Target, YCII-related domain-containing protein from Bacteria: MSDQTLFLAVFLGGKDNPRMKAWMALPEAERRAKEKEGIAAWHAWVERHKAQIVEMGGPLGKTKSISERGIVDTTNLLTGFTVLRAESAEAAAKLFENHPHFALFPGESVEVMPVLAIPGA
Starting nanobody, numbered like the target in simple sequence along the chain: QVQLVESGGGLVQAGGSLRLSCAVSGRTNLIWYLGWFRQAPGKEREFVAGILVFFGITYVADSAKGRFTISRDNAKNSVYLQMDSLKPEDTALYYCAATDKYPPSETYEEEELEYWGQGTQVTVSS

Modelled complex:
């Protein structure tokens, strides 16, 4: 109970990364089988940690950038997200060791950061 | 814990379109899979379409392929069933249902779905 902080986890993977290219080069039947295995592993991960998951999140689509110059299309490395509670940044990070995103799917990494309190709150 | 509320049903002529909505409330972080099912009078309830919520992967029954599309809107915690080219045989009470368990195959098994809505009526006239 004590020391539980909100963390944002982002699933990173560039569309030009070599692992994604190798994945897309797989025969379709083989790729589908690996997808099914990866989805099952991801579900198992969620089940193990569901008490800590605040928002399961989801995949991220195309990106709009908004600035003084208006709205334009852009790209970044973000492919998905999850929000969770943990007692520390290290504890939060350990939840993602060997995560299916990069262990079974061709993702690159997971980055985890605390959601900070609004100053003065 | 989880509540599902369907809307968007109604009366439509053959060849027409309807969009059904399933509003999801409560402990929504528990929802892994959501499916649409339908039951015509005197028939067993049957799978129509489903979605793996996190991955956005969709399944559609053979009877509805090319005509029905399932999608979701995370901002509104809603899942939609777009029904095009409607036929009289699509007349049924349409339910949404959901579970936090690993999804069934591309078709459904009702026993694996823990949460059910009350249904919305779709009537397709000739």
């Amino acid at each position: 109970m004590s020391d539980q902080t909100l963390f944002l986890a982002v699933f990173l993977g560039g569309k030009d990364n070599p692992r994604m290219k190798a994945w897309m080069a797989l025969p379709e039947a083989e790729r589908r089988a690996k997808e099914k295995e990866g989805i099952a592993a991801w579900h198992a991960w969620v089940e193990r940690h569901k008490a800590q998951i605040v928002e399961m999140g989801g995949p991220l689509g195309k990106t709009k950038s908004i600035s003084e110059r208006g709205i334009v299309d852009t790209t970044n490395l973000l492919t998905g997200f999850t929000v969770l509670r943990a007692e520390s940044a290290e504890a939060a990070a350990k939840l993602f060791e060997n995560h299916p995103h990069f262990a079974l799917f061709p993702g690159e990494s997971v980055e985890v950061m605390p959601v900070l309190a609004i100053p003065g709150a | 814990q989880v509540q599902l509320v369907e809307s968007g049903g109604g009366l439509v002529q053959a060849g027409g379109s309807l969009r059904l909505s399933c509003a999801v409330s409560g402990r929504t972080n528990l929802i892994w899979y959501l499916g649409w099912f339908r039951q015509a009078p005197g028939k067993e309830r049957e799978f129509v379409a489903g979605i793996l919520v996190f991955f956005g992967i969709t399944y559609v029954a053979d009877s509805a392929k090319g005509r029905f599309t399932i999608s979701r809107d995370n901002a509104k915690n809603s899942v939609y069933l777009q029904m095009d080219s409607l036929k009289p045989e699509d007349t049924a009470l349409y339910y949404c249902a959901a579970t936090d368990k690993y999804p069934p195959s591309e078709t459904y098994e009702e026993e694996e779905l823990e949460y059910w809505g009350q249904g919305t009526q779709v009537t397709v006239s000739s």

All structures and outcomes here came from computation: each change in binding is a prediction, and none was measured.

### Mutant 1: F55D and Y102H

The starting nanobody served as the first parent, the design each mutant was built on and compared with. F55, in its CDR2 loop, packed against the target's I39, W42 and F105. Y102, in CDR3, lay against the target's I39, A40 and H43, and its backbone hydrogen-bonded to H43. The substitutions put an acid at 55 and a smaller, more polar ring at 102.

This mutant underperformed the parent in silico, so the parent stayed. No reliable placement on the target was predicted. One likely reason is that D55 brought a negative charge to a largely oily surface, though the pair was tested only together.

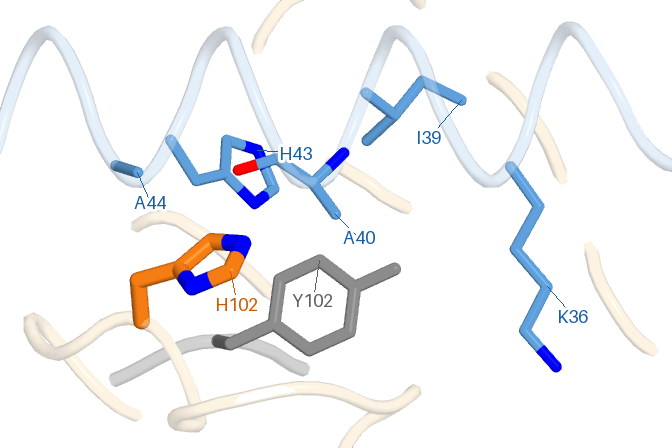
Close-up of Y102H near the target's I39, A40 and H43, with the old side chain in gray, the new one in orange and target residues in blue. Dashes in these pictures mark polar contacts in a single prediction; a bond that most other predictions lack is treated as absent in the text.

### Mutant 2: I57F and K101T

Both positions sat at the edge of the interface. I57 in CDR2 made only slight contact with the target's I39, and K101 in CDR3 just reached H43. The substitutions placed a larger aromatic ring at 57 and removed a positive charge at 101.

In silico, the parent outperformed this mutant and was kept. The model gave no dependable new contacts, and the slight old ones do not explain the result.

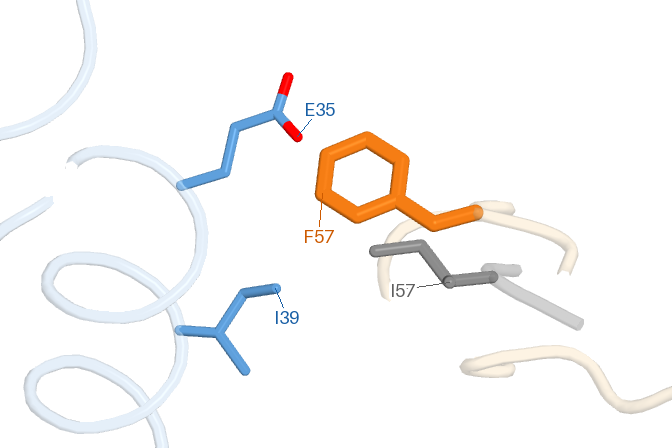
Close-up of I57F beside the target's E35 and I39.

### Mutant 3: W32T, F54N and D100L

W32 in CDR1 packed on the target's W42, H43 and M56. F54 in CDR2 covered W42, M56, G57 and G58. In CDR3, the backbone of D100 hydrogen-bonded to H43, while its acidic side chain lay near the target's E47, also negative. The substitutions exchanged two aromatic rings for small polar groups and the acid for an oily leucine.

Again the mutant underperformed in silico, and the parent carried on. Its pose could not be predicted with confidence. Losing two large aromatic side chains from the same oily area probably hurt, but the three effects cannot be separated.

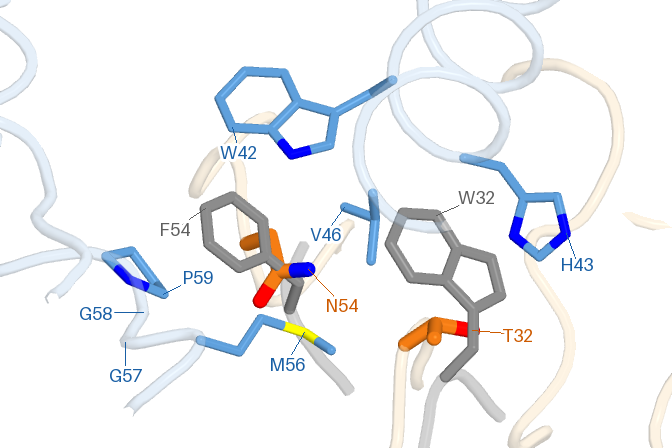
Close-up of W32T and F54N around the target's W42, H43, M56, G57 and G58.

### Mutant 4: W32I, F55W and I57P

Here W32, which packed on the target's W42, H43 and M56, became a smaller oily residue. F55, set against I39, W42 and F105, became a larger aromatic one. I57, with its faint contact to I39, became proline.

The predicted outcome was worse than the parent's, so none of the three was carried forward. No trustworthy interface emerged. Isoleucine is oily but lacks tryptophan's broad ring, and tryptophan may have been too bulky for the space phenylalanine filled; either could have contributed.

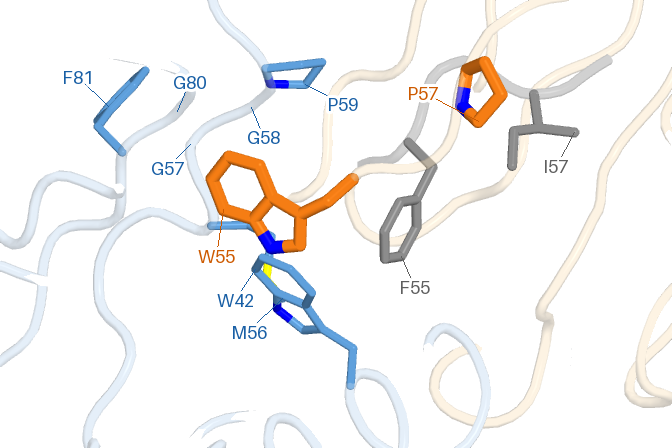
Close-up of F55W and I57P, with the target's W42, M56, G57, G58 and P59 among the residues drawn.

### Mutant 5: Y102G, P104F and E109T

All three substitutions fell in CDR3. Y102 packed on the target's I39, A40 and H43 and made a backbone hydrogen bond to H43. P104 and E109 had no steady target contact. Glycine removed the side chain at 102, phenylalanine added bulk at 104, and threonine removed a negative charge at 109.

This combination underperformed the parent in silico and was dropped. The model did not settle on a pose. Glycine could not supply the tyrosine's packing, but the added bulk at 104 may have mattered as much.

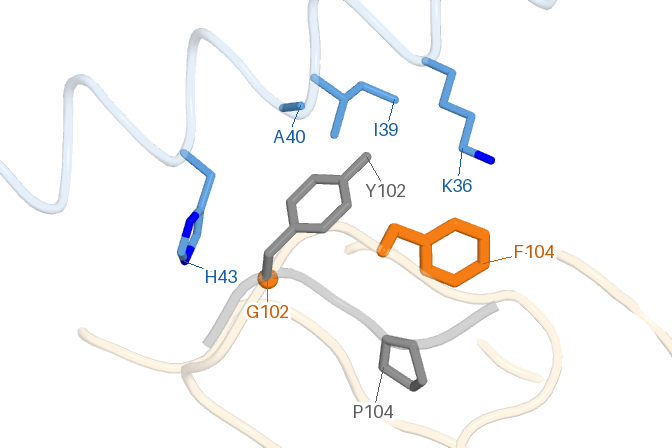
Close-up of Y102G and P104F near the target's K36, I39, A40 and H43.

### Mutant 6: I31V and F55L

I31 in CDR1 grazed the target's M56, and valine shortened it only slightly. F55 packed on I39, W42 and F105; leucine kept its oily character but not its aromatic ring.

Even these conservative substitutions underperformed in silico, leaving the parent in place. No new contacts could be assigned with confidence. Since I31V was so small a change, the lost ring at 55 is the likelier cause, though not a proven one.

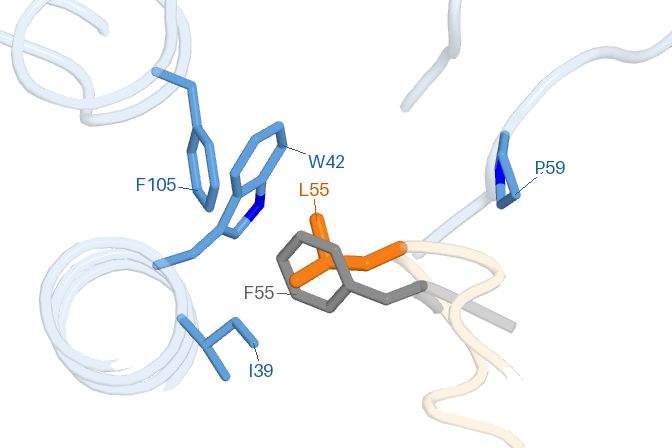
Close-up of F55L against the target's I39, W42, P59 and F105.

### Mutant 7: N29L, I57W and Y102V

The side chain of N29, in CDR1, hydrogen-bonded to the backbone of the target's I53. I57 lightly touched I39. Y102 packed on I39, A40 and H43, with a backbone hydrogen bond to H43. All three substitutions introduced oily or aromatic side chains.

In silico, mutant and parent performed about equally, so the parent was retained. L29 now packed on I53 and M56, W57 on E35 and I39, and V102 on the same three residues as the tyrosine. The hydrogen bonds at 29 and 102 were gone, as was L52's packing on I39. Gains and losses may simply have offset each other.

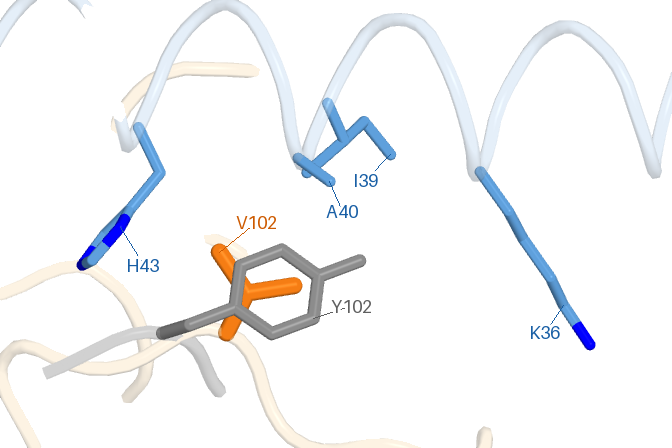
Close-up of Y102V beside the target's K36, I39, A40 and H43.

### Mutant 8: W32H and F55A

W32 packed on the target's W42, H43 and M56, and F55 on I39, W42 and F105. Histidine offered a smaller, more polar ring at 32, and alanine left little side chain at 55.

The mutant underperformed in silico, and the parent remained unchanged. Without a confident pose, the likeliest explanation is the combined loss of oily surface at two neighboring contact points.

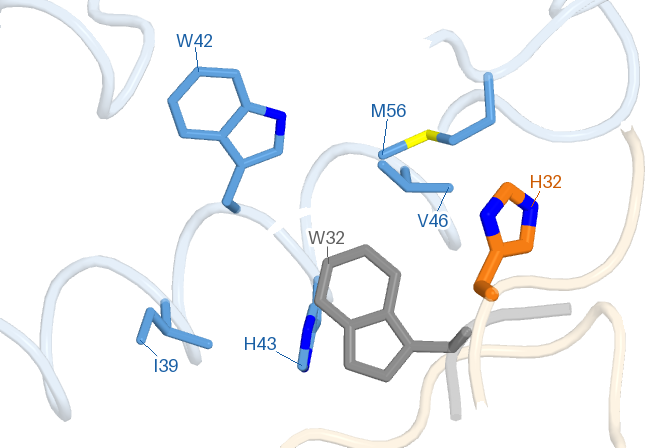
Close-up of W32H near the target's I39, W42, H43, V46 and M56.

### Mutant 9: D100T and E109T

D100's backbone hydrogen-bonded to the target's H43, while its side chain lay close to the like-charged E47. E109 had no steady target contact. Threonine replaced an acid at both positions.

This mutant outperformed the parent by a wide margin in silico. It became the new parent, carrying T100 and T109 forward. T100 kept the backbone hydrogen bond to H43, and elsewhere the binder's L30 now packed on I53 and its F54 on F11. Relief of the repulsion near E47 is a plausible reason, although E109T came along with it.

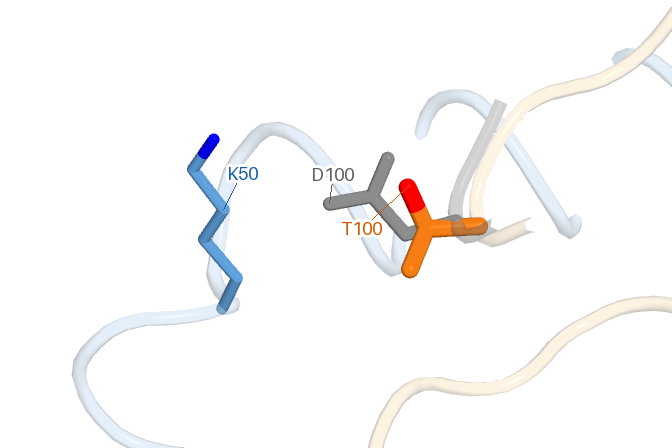
Close-up of D100T, with the target's K50 drawn.

### Mutant 10: F55D, Y102V and E106L

In the new parent, F55 still packed on the target's I39, W42 and F105, and Y102 on I39, A40 and H43. E106 in CDR3 formed a salt bridge with K36. The substitutions put an acid at 55, a smaller oily residue at 102 and an uncharged one at 106.

In silico, it underperformed the parent by a wide margin and was set aside. No secure pose was predicted. A charge placed among oily residues and a lost salt bridge may both have counted.

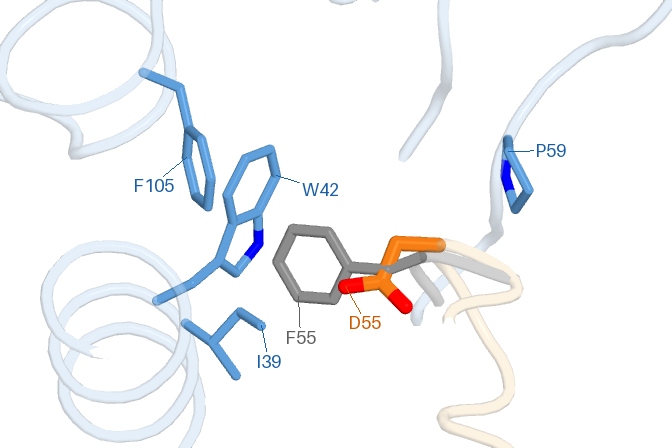
Close-up of F55D laid onto the parent's pose, near the target's I39, W42, P59 and F105.

### Mutant 11: I57K, Y102G and L113M

I57 touched the target's I39 only lightly, Y102 packed on I39, A40 and H43, and L113 in CDR3 made no steady contact. The substitutions added a positive charge at 57, removed the side chain at 102 and exchanged one oily residue for another at 113.

The mutant outperformed the parent in silico and replaced it, with all three substitutions kept. K57 formed a salt bridge with the target's E35, despite also lying near the like-charged R32. G102 made a backbone hydrogen bond to H43. The new charge pairing probably helped, and the tyrosine's lost packing was evidently tolerated in this combination.

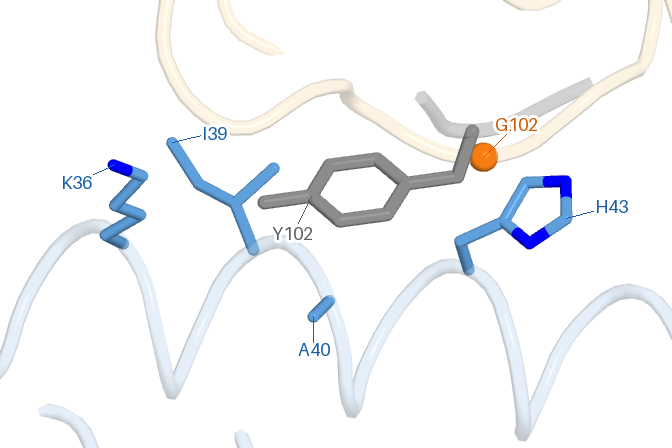
Close-up of Y102G beside the target's K36, I39, A40 and H43.

### Mutant 12: L30I, L52F and S105V

L30 in CDR1 packed on the target's K50 and I53, and L52 in CDR2 on I39. S105 in CDR3 made a backbone hydrogen bond to K36. The substitutions reshaped one oily side chain, enlarged another and made position 105 oily.

A large predicted loss followed: the mutant underperformed, and the parent stayed. No firm pose was found. The bulkier ring at 52 may have fitted poorly, but the contacts cannot single it out.

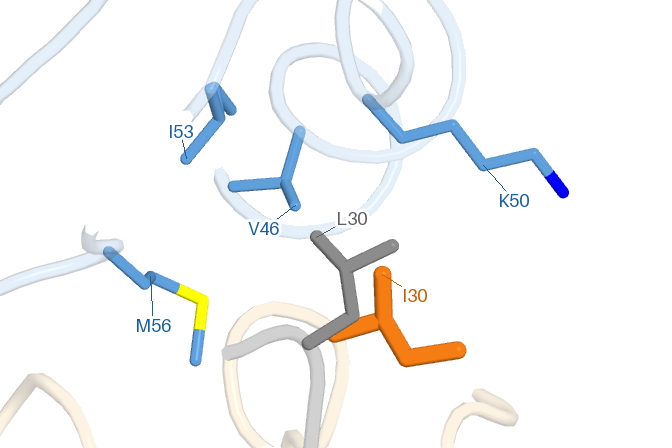
Close-up of L30I around the target's V46, K50, I53 and M56.

### Mutant 13: N29I, I31M and F54V

The side chain of N29 hydrogen-bonded to the backbone of I53, and I31 brushed M56. F54 packed on the target's F11, W42, M56, G57 and G58. Each substitution brought in an oily side chain, with valine much smaller than the phenylalanine it replaced.

This mutant underperformed by a wide margin in silico, so the parent was unchanged. The prediction offered no reliable contacts. Valine probably left much of F54's broad contact area unfilled.

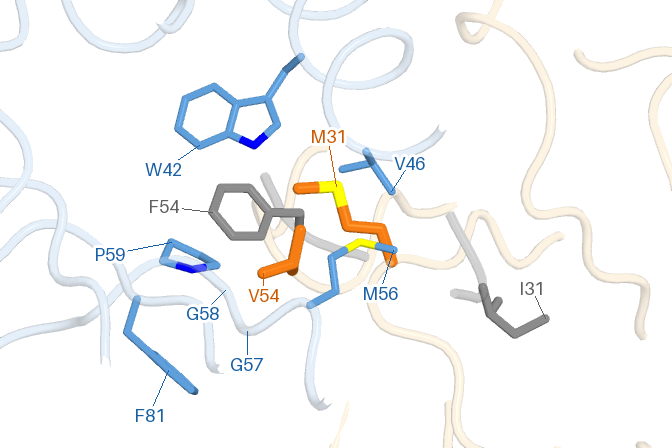
Close-up of I31M and F54V laid onto the parent's pose, near the target's W42, M56, G57 and G58.

### Mutant 14: N29W, F54S and P103W

N29 held its side-chain hydrogen bond to the backbone of I53, F54 its packing on F11, W42, M56, G57 and G58, and P103 in CDR3 its packing on I39, A40 and H43. The substitutions set large aromatic residues at 29 and 103 and a small polar one at 54.

The parent far outperformed the mutant in silico and was kept. No pose could be trusted. Serine at 54 was probably too small and polar to replace the ring, though two bulky tryptophans were added as well.

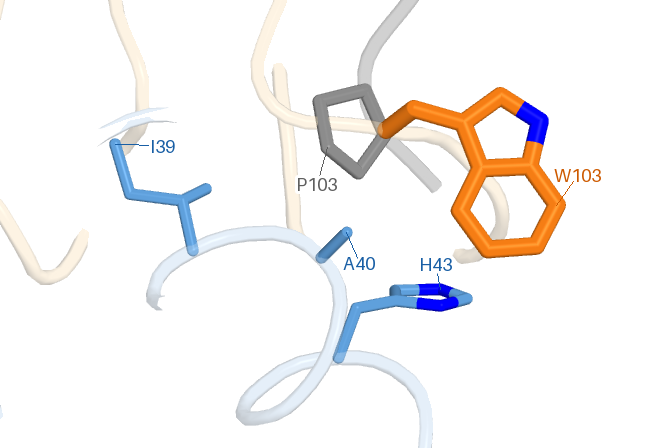
Close-up of P103W laid onto the parent's pose, beside the target's I39, A40 and H43.

### Mutant 15: Y33A, P104D and E111D

Y33 in CDR1 and E111 in CDR3 had no steady target contact, and P104 only skimmed K36. Alanine removed a large ring at 33, aspartate added a negative charge at 104, and E111D shortened an acid.

The mutant outperformed the parent in silico, and all three substitutions were retained. None of the new residues made a steady target contact, so the contacts do not explain the gain.

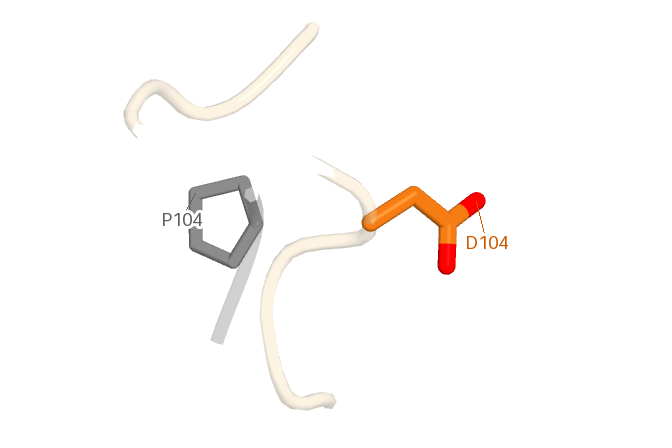
Close-up of P104D, with no target residue close enough to be drawn.

### The final design

Mutant 15 was the best design overall, and it far outperformed the starting nanobody in silico. The model had moderate confidence in its interface.

Final nanobody: QVQLVESGGGLVQAGGSLRLSCAVSGRTNLIWALGWFRQAPGKEREFVAGILVFFGKTYVADSAKGRFTISRDNAKNSVYLQMDSLKPEDTALYYCAATTKGPDSETYTEDEMEYWGQGTQVTVSS

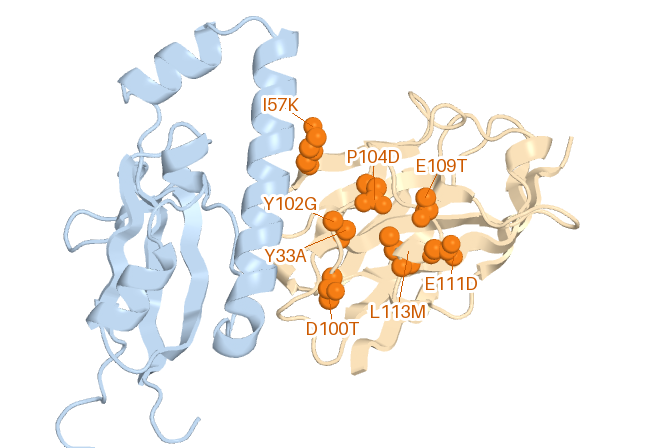
The whole final complex, with the target in pale blue, the binder in pale orange and the side chains that differ from the start as orange spheres.

### What this target wants from a binder

The predictions favor a firm aromatic and oily core. W32, F54 and F55 cover a surface built from the target's I39, W42, M56, G57, G58 and F105, with F11 beside F54. Every mutant that changed any of these three underperformed, whether the newcomer was polar, charged or merely smaller, as did the one with a larger ring at 55. Other substitutions always came along, so the cost of each is uncertain. L30 and L52 add oily contacts, but were altered only once, together.

Around that core, charge appears to matter. A positive side chain at 57 can pair with the target's E35, while an acid at 100 sits poorly near E47; threonine there keeps the backbone hydrogen bond to H43. Both gains came in combinations. At 102, tyrosine's side chain seems dispensable, since glycine was part of an improved mutant, although it also appeared in a weaker one. Position 29 remains unsettled: leucine was part of a mutant that matched its parent, while isoleucine and tryptophan appeared only in poor combinations.

The predictions therefore favor keeping the aromatic core intact, avoiding acids or small polar groups within it, and seeking improvement at its charged edges.